Q: The target is an NHL repeat-containing protein from Rotaria magnacalcarata.

Target sequence: MDERRYLYVSDYVKHEVRRYQLGEKNGTLVAGGNGQGDELNQLNYPAYLFVDRDHSVYVSDWNNHCVMKWVEDAKEGIVVAGGQGHGNALTQLNSPLGLFVDTLGALYVADQGNQRVMRWTQGAKQGTVIVGGNEIGSGENQFNFPIGLSFDRHGNIYVVDHSNHRVQRFSIEKDL

Starting binder: MNTIYFPAGSDQIAFVYLDEDGKQFGATISKEEFPEEIKDQIWEFSVEDDELILKNEKKTIRLKLTEI

A model of the two together, with the target as the first chain:
Amino acid sequence: MDERRYLYVSDYVKHEVRRYQLGEKNGTLVAGGNGQGDELNQLNYPAYLFVDRDHSVYVSDWNNHCVMKWVEDAKEGIVVAGGQGHGNALTQLNSPLGLFVDTLGALYVADQGNQRVMRWTQGAKQGTVIVGGNEIGSGENQFNFPIGLSFDRHGNIYVVDHSNHRVQRFSIEKDL
Amino acid sequence: MNTIYFPAGSDQIAFVYLDEDGKQFGATISKEEFPEEIKDQIWEFSVEDDELILKNEKKTIRLKLTEI
Repeated sequence: MDERRYLYVSDYVKHEVRRYQLGEKNGTLVAGGNGQGDELNQLNYPAYLFVDRDHSVYVSDWNNHCVMKWVEDAKEGIVVAGGQGHGNALTQLNSPLGLFVDTLGALYVADQGNQRVMRWTQGAKQGTVIVGGNEIGSGENQFNFPIGLSFDRHGNIYVVDHSNHRVQRFSIEKDL
Repeated sequence: MNTIYFPAGSDQIAFVYLDEDGKQFGATISKEEFPEEIKDQIWEFSVEDDELILKNEKKTIRLKLTEI
């Protein structure tokens, strides 16, 4: 068990993610760092992060409209959601932000530009809409600028619905 | 030393903190909360209790860490 404390920081301007071991002065490059762009070793305005148990870093690659996974020590990332241009098809994302990966490896992403939360199971070629996707608005199944995601231990998803000034809670089915 | 930059198109910057037990916590900074004079500057950082603390010679910023 690794008993160290880490801080992961998405450096939007440098188009990289660095990990810092607390108590030490220097960070380590863990994603991007090869200039701004859409190549697999690059990022384009990386926004949100999630770190899995194997220390892989998932990054919402905001201006590439995809989510990237960088395995620890990898020299390039893997596209795990989106990456088919920005848009609202189930294969696409638009300006993705908040992320979460569950213990089964399913990725949840706040697809901010489409006002929806999507789930992408491992290896899936497209996602499914979990909540939202019912146009921008303040209704119970609508969002206005959804930015953050979190889950509780009971499987409820919490969405920070920024421009409606609220956090919404949804129960999701475990087998879907 | 690390530089924190706030995205022009995204109103959020995110941090992920992993504690010694492997629990994961997030913090964000919005564009409205971050004055222009603190962009493109080098910040020292630390974690105390449930806060991520960013310091430079001029300012200290405290961000609440929320379990993910």

All structures and binding effects here are computed and would need experimental confirmation.

What happens with binder edits Ala14 to His and Gly26 to Gln, both in strands? Ala14 only grazes target Ser10 and Ala47 to Leu49, and Gly26 has no lasting contact.

A: The pair is predicted to improve binding and is kept. His14 pairs backbones with target Ser10, lies against Tyr48 and Leu49, and hydrogen-bonds to the Leu49 backbone. Gln26 bonds to the target's Leu149 backbone. Longer polar side chains probably reach partners the small ones cannot.

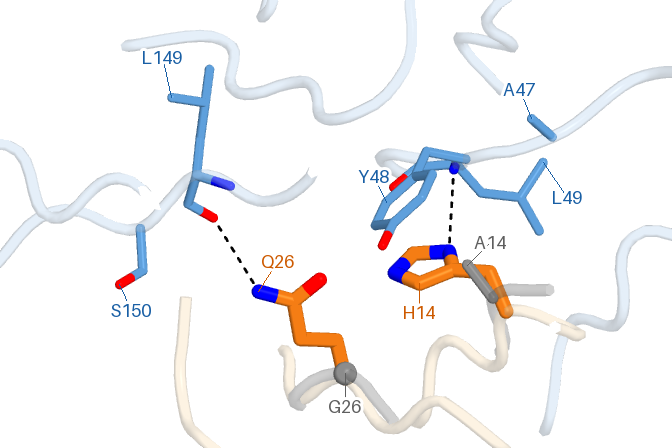
Ala14 to His and Gly26 to Gln near target Tyr48, Leu49 and Leu149, with old side chains gray, new ones orange and target residues blue. Here and below, any dashes link polar atoms that lie close in one sampled model; the discussion ignores those that don't recur across predictions.

Q: What about Gln24 to Lys with Glu67 to Gln? Strand residue Gln24 contacts target Phe50 and Val51, bonding to the latter's backbone; loop residue Glu67 brushes Ser150.

A: The modelled interaction gets weaker, so both are dropped. Lys24 keeps the bond but trades target Phe50 for Asp52, and binder Gln26 loses its bond. Either loss could matter.

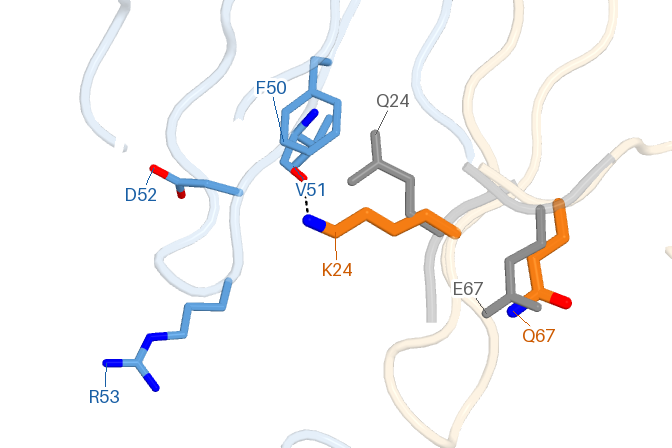
Gln24 to Lys and Glu67 to Gln, with target Phe50, Val51 and Asp52.

Q: And Gln26 to His with Val47 to Leu? Gln26 bonds to target Leu149; Val47, in a strand, touches Leu22 and makes a backbone hydrogen bond to Arg5.

A: This mutant is computed to be strongly unfavorable. His26 meets target Tyr48 instead, and Leu47 hardly reaches Leu22. Losing both hydrogen bonds may contribute.

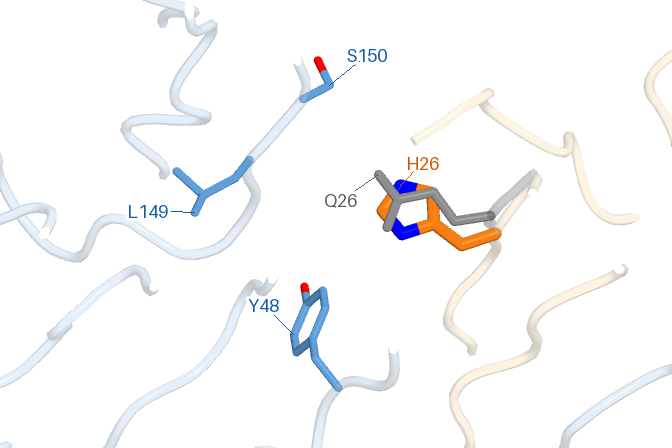
Gln26 to His, with target Tyr48 and Leu149.

Q: How do Ile13 to Gln, Leu18 to Trp and Gln24 to Trp fare? Ile13 skims target Val9 and Ser10, Leu18 pairs with Tyr6 and touches Tyr8 and Val51, and Gln24 holds Phe50 and Val51.

A: They are predicted to impair binding greatly. Trp18 reaches target Met1, Tyr6 and His55, and Trp24 meets Tyr8, Val51 and Asp52, but binder positions 24 and 26 lose their hydrogen bonds. Bulk apparently does not compensate.

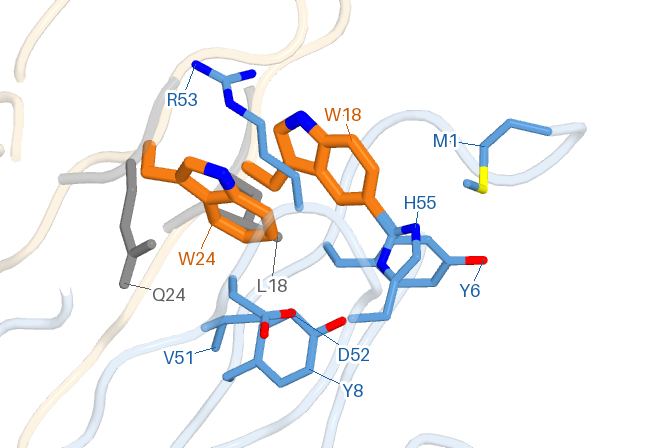
Leu18 to Trp and Gln24 to Trp, with target Tyr6, Tyr8, Val51 and His55.

Q: Suppose Gln24 to Trp comes with His14 to Phe and Asp19 to Pro? Gln24 and His14 bond to target Val51 and Leu49 respectively; strand residue Asp19 grazes Arg4 and Arg5.

A: A large destabilization is predicted, with no reliable placement of the binder. Phenylalanine cannot make histidine's side-chain hydrogen bonds, and proline may disrupt the strand, but the edits cannot be separated.

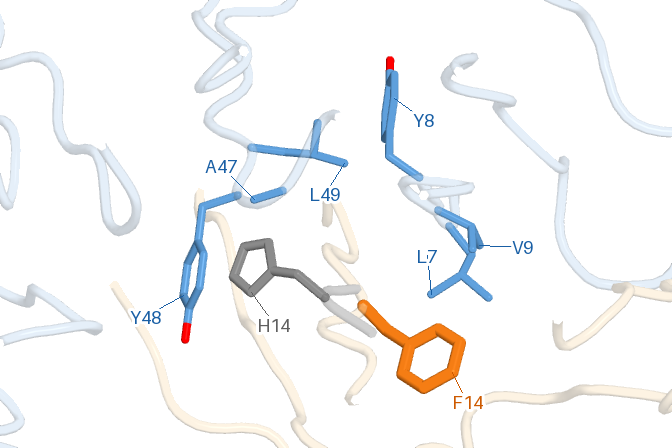
His14 to Phe, overlaid on the earlier pose, with target Tyr48 and Leu49.

Q: What of Pro7 to Phe and Gln24 to Tyr? Pro7, in a loop, rests on target Tyr12; Gln24 sits at Phe50 and Val51.

A: The result is computed to be highly unfavorable, and the pose is uncertain. A ring may fit poorly at 24, or the loop may need proline's rigidity.

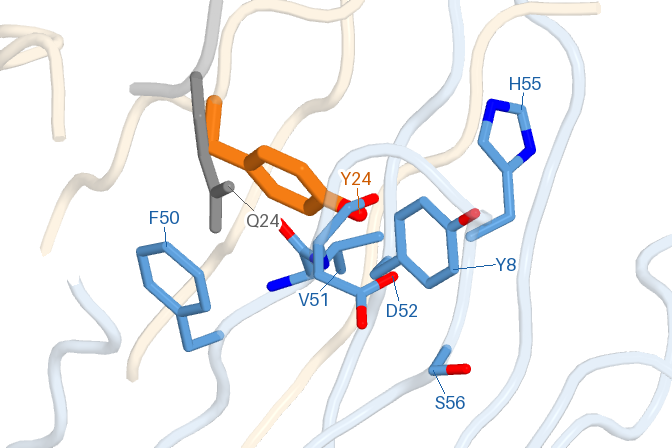
Gln24 to Tyr, overlaid on the earlier pose, with target Tyr8, Phe50 and Val51.

Q: And Asn2 to Tyr with Pro7 to Ile? Asn2, in the first strand, touches target Tyr20, and Pro7 touches Tyr12.

A: The modelled interaction gets much weaker. The binder shifts, and neither new residue holds a contact. Both mutants lacking Pro7 fare badly, suggesting that it shapes the loop, though neither isolates it.

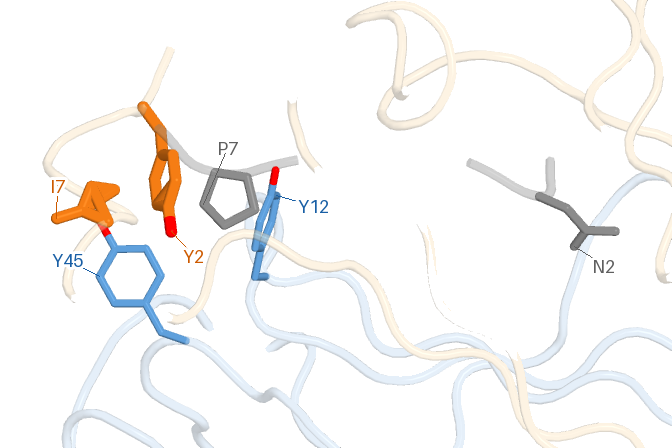
Asn2 to Tyr and Pro7 to Ile, with the old binder overlaid on the new pose, and target Tyr12 and Tyr45.

Q: What follows from the strand edits Gln12 to Leu, Leu18 to Ile and Ser30 to Met? Gln12 hydrogen-bonds to target Tyr48, Leu18 contacts Tyr6, Tyr8 and Val51, and Ser30 has no stable partner.

A: They are predicted to stabilize the complex, giving the best design so far. Leu12 lies against target Ala47 and Tyr48, Ile18 keeps Tyr6 and Tyr8, and Met30 makes no lasting contact here. Nonpolar packing and isoleucine's preference for strands may both help.

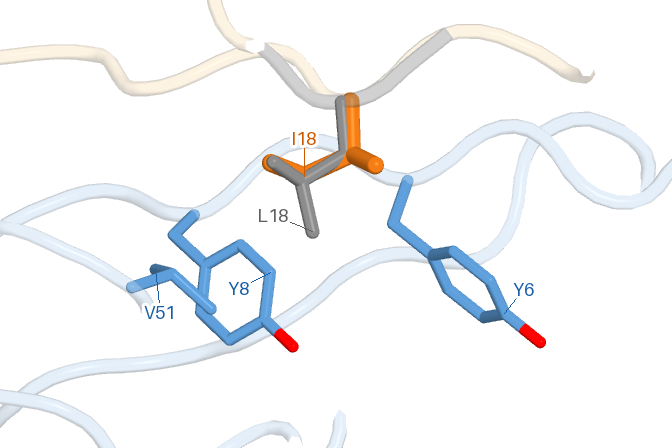
Leu18 to Ile, with target Tyr6, Tyr8 and Val51.

Q: How about Tyr17 to Ile and Ile68 to Val? Strand residue Tyr17 lies along target Arg5 and hydrogen-bonds to it; terminal Ile68 touches Phe50 and Phe100.

A: Predicted binding is severely impaired. Ile17 contacts target Leu7 instead of Arg5, while Val68 retains both phenylalanines. Losing the ring beside arginine, or some nonpolar bulk at 68, could be responsible.

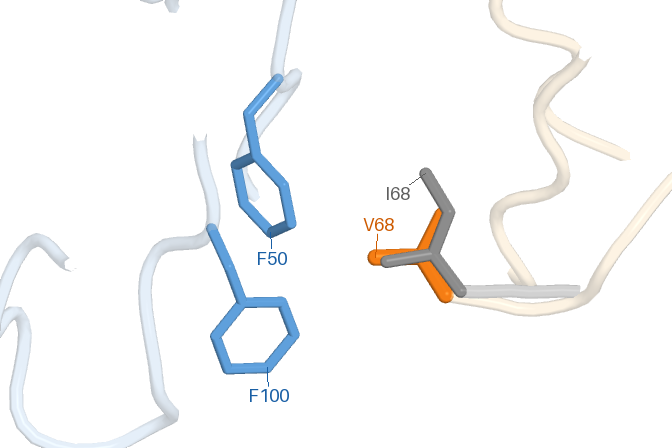
Ile68 to Val, with target Phe50 and Phe100.

Q: And Leu12 to Val, Phe15 to Tyr and Val47 to Ala? These touch target Ala47 and Tyr48, Leu7 and Val9, and Arg5 and Leu22, respectively.

A: The complex is predicted to be much less stable. Tyr15 keeps its partners, but Val12 and Ala47 on the binder lose their packing, probably because they are too short.

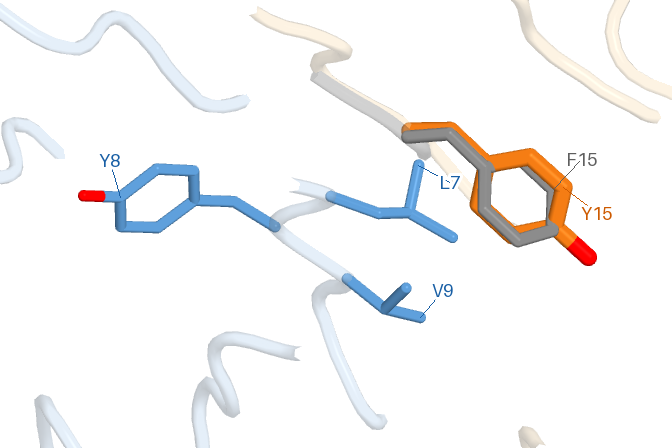
Phe15 to Tyr, with target Leu7, Tyr8 and Val9.

Q: What do Asp11 to Lys and Tyr17 to Phe do? Loop residue Asp11 touches target Tyr12, and Tyr17 bonds to Arg5.

A: The modelled interaction is about the same, and neither is kept. Lys11 still meets target Tyr12, while Phe17 lies against Arg5 and Leu22. The ring seems to matter more than the hydroxyl.

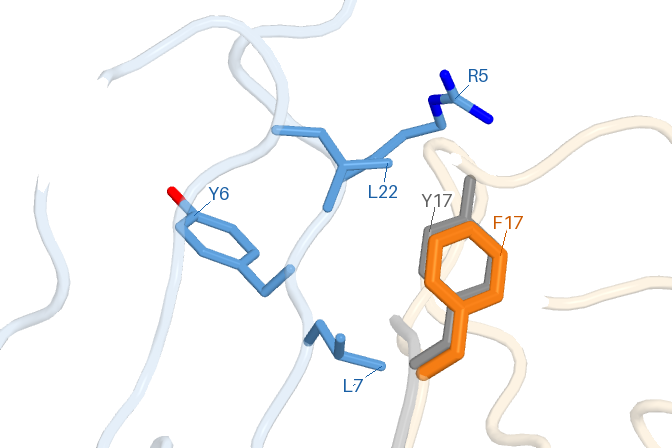
Tyr17 to Phe, with target Arg5 and Leu22.

Q: What about Leu12 to Met, Phe15 to Leu and Asp19 to Glu? Leu12 covers target Ala47 and Tyr48, Phe15 covers Leu7 and Val9, and Asp19 skims Arg4 and Arg5.

A: These are computed to be unfavorable. All three keep their partners, so their contacts do not explain it, although binder Val47 loses its bond to target Arg5.

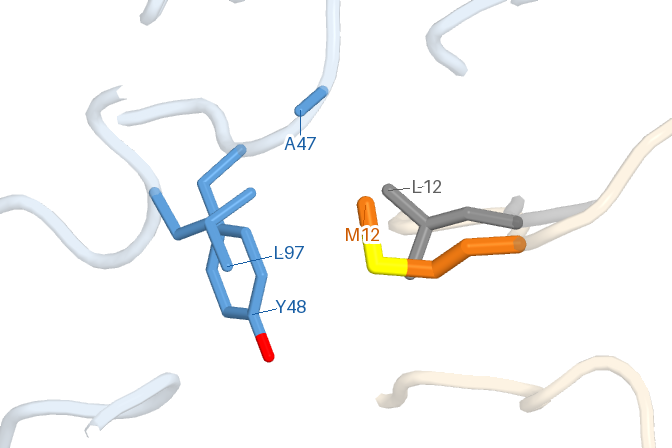
Leu12 to Met, with target Ala47, Tyr48 and Leu97.

Q: And Asn2 to Trp with Phe45 to Val? Asn2 bonds to the target backbone at Gln21, Gly23 and Glu24; strand residue Phe45 touches Leu7, Tyr20 and Leu22.

A: Predicted binding is essentially unchanged, so the best design so far stands. Val45 nearly leaves the interface, while Trp2 spreads over those same three nonpolar target residues, plus Arg5 and Gln21. One ring may stand in for the other.

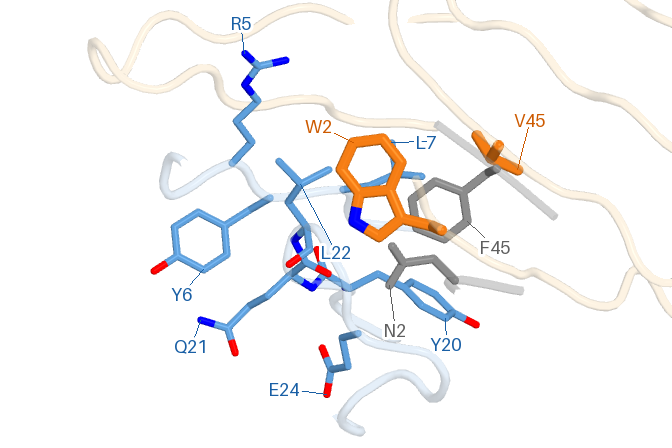
Asn2 to Trp and Phe45 to Val, with target Leu7, Tyr20, Gln21 and Leu22.

Q: How do Ala8 to Gly and Val47 to Trp fare? Ala8, in a loop, brushes target Val13; Val47 contacts Arg5 and Leu22.

A: The modelled interaction weakens sharply. Trp47 loses target Leu22 and the Arg5 bond, and binder Tyr17 also stops bonding to Arg5. Tryptophan may be too large here, and glycine may loosen the loop.

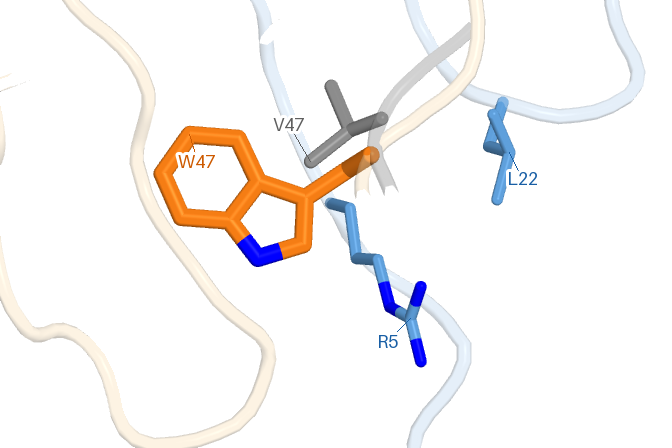
Val47 to Trp, with target Arg5 and Leu22.

Q: What about the strand edits Ile4 to Leu, Phe6 to Ile and Val47 to Ile? Ile4 touches target Tyr20, Phe6 has no persistent contact, and Val47 meets Arg5 and Leu22.

A: They are predicted to improve binding and are carried forward. Leu4 keeps target Tyr20 and Ile47 keeps Leu22, though not the Arg5 bond. No new contact explains the gain, but isoleucine shares valine's strand-friendly branching, unlike leucine, alanine or tryptophan.

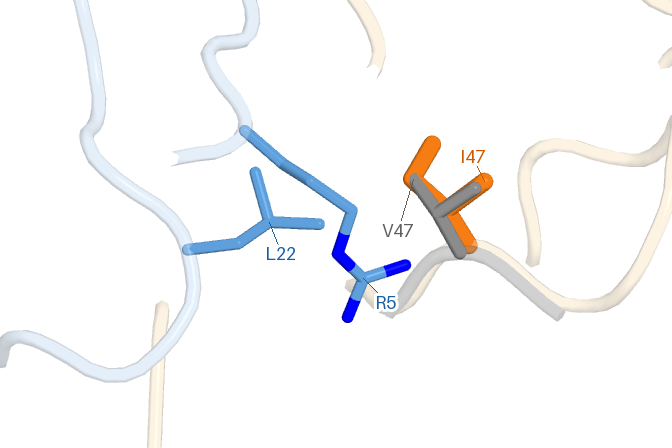
Val47 to Ile, with target Arg5 and Leu22.

Q: And the loop edits Ser10 to Thr and Glu36 to Lys? Binder Ser10 grazes target Val13, and Glu36 has no regular partner.

A: This mutant is computed to be favorable, and both are kept. Thr10 settles against target Val13, perhaps through its added methyl, while Lys36 stays unengaged. Binder Ile13 gains target Val9, and Ile47 bonds to Arg5.

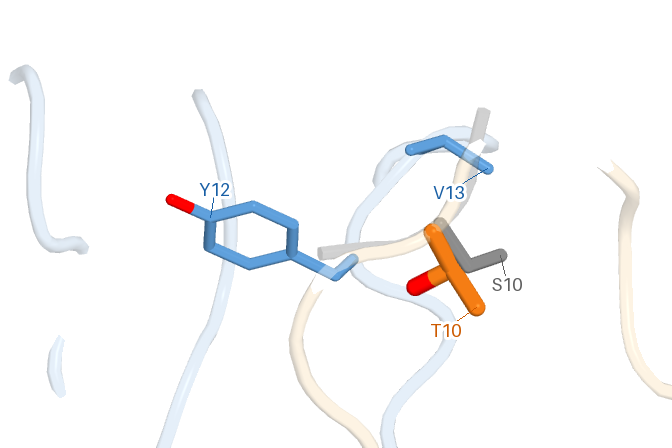
Ser10 to Thr, with target Tyr12 and Val13.

Q: Which design is best overall?

A: That last mutant, predicted to bind far better than the start, with a confidently modelled interface. It carries Leu4, Ile6, Thr10, Leu12, His14, Ile18, Gln26, Met30, Lys36 and Ile47.

Final binder: MNTLYIPAGTDLIHFVYIDEDGKQFQATIMKEEFPKEIKDQIWEFSIEDDELILKNEKKTIRLKLTEI

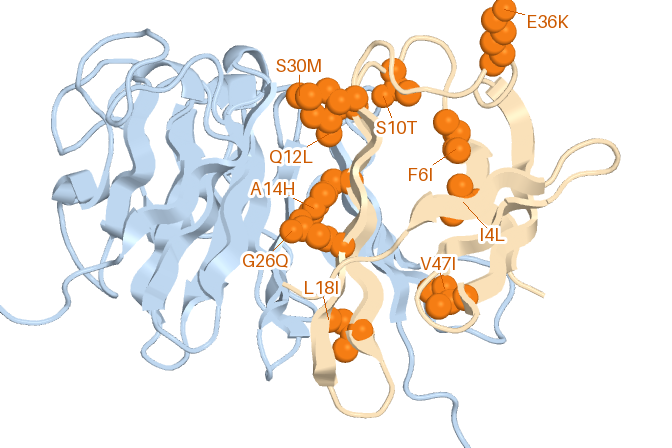
The final complex, with the target pale blue, the binder pale orange and changed side chains as orange spheres.

Q: What does this target want from a binder?

A: The predictions favor a strand whose His14, Val16 and Ile18 pair backbones with target Ser10, Tyr8 and Tyr6. Nonpolar side chains surround it: binder Phe15, Phe45, Ile47 and Leu52 cover target Leu7, Val9, Tyr20 and Leu22 between them. Binder Leu12 meets target Ala47, Met30 now reaches Phe145 and Ile147, and Ile68 meets Phe50 and Phe100. They also favor polar His14 and Gln24 bonding to exposed target backbone, an aromatic ring at 17 beside target Arg5, and valine or isoleucine at 47.

They disfavor mutants that replace Pro7 or Gln24, shorten Leu12, or put leucine, alanine or tryptophan at 47. Since edits always come in groups, each single-position preference remains an inference.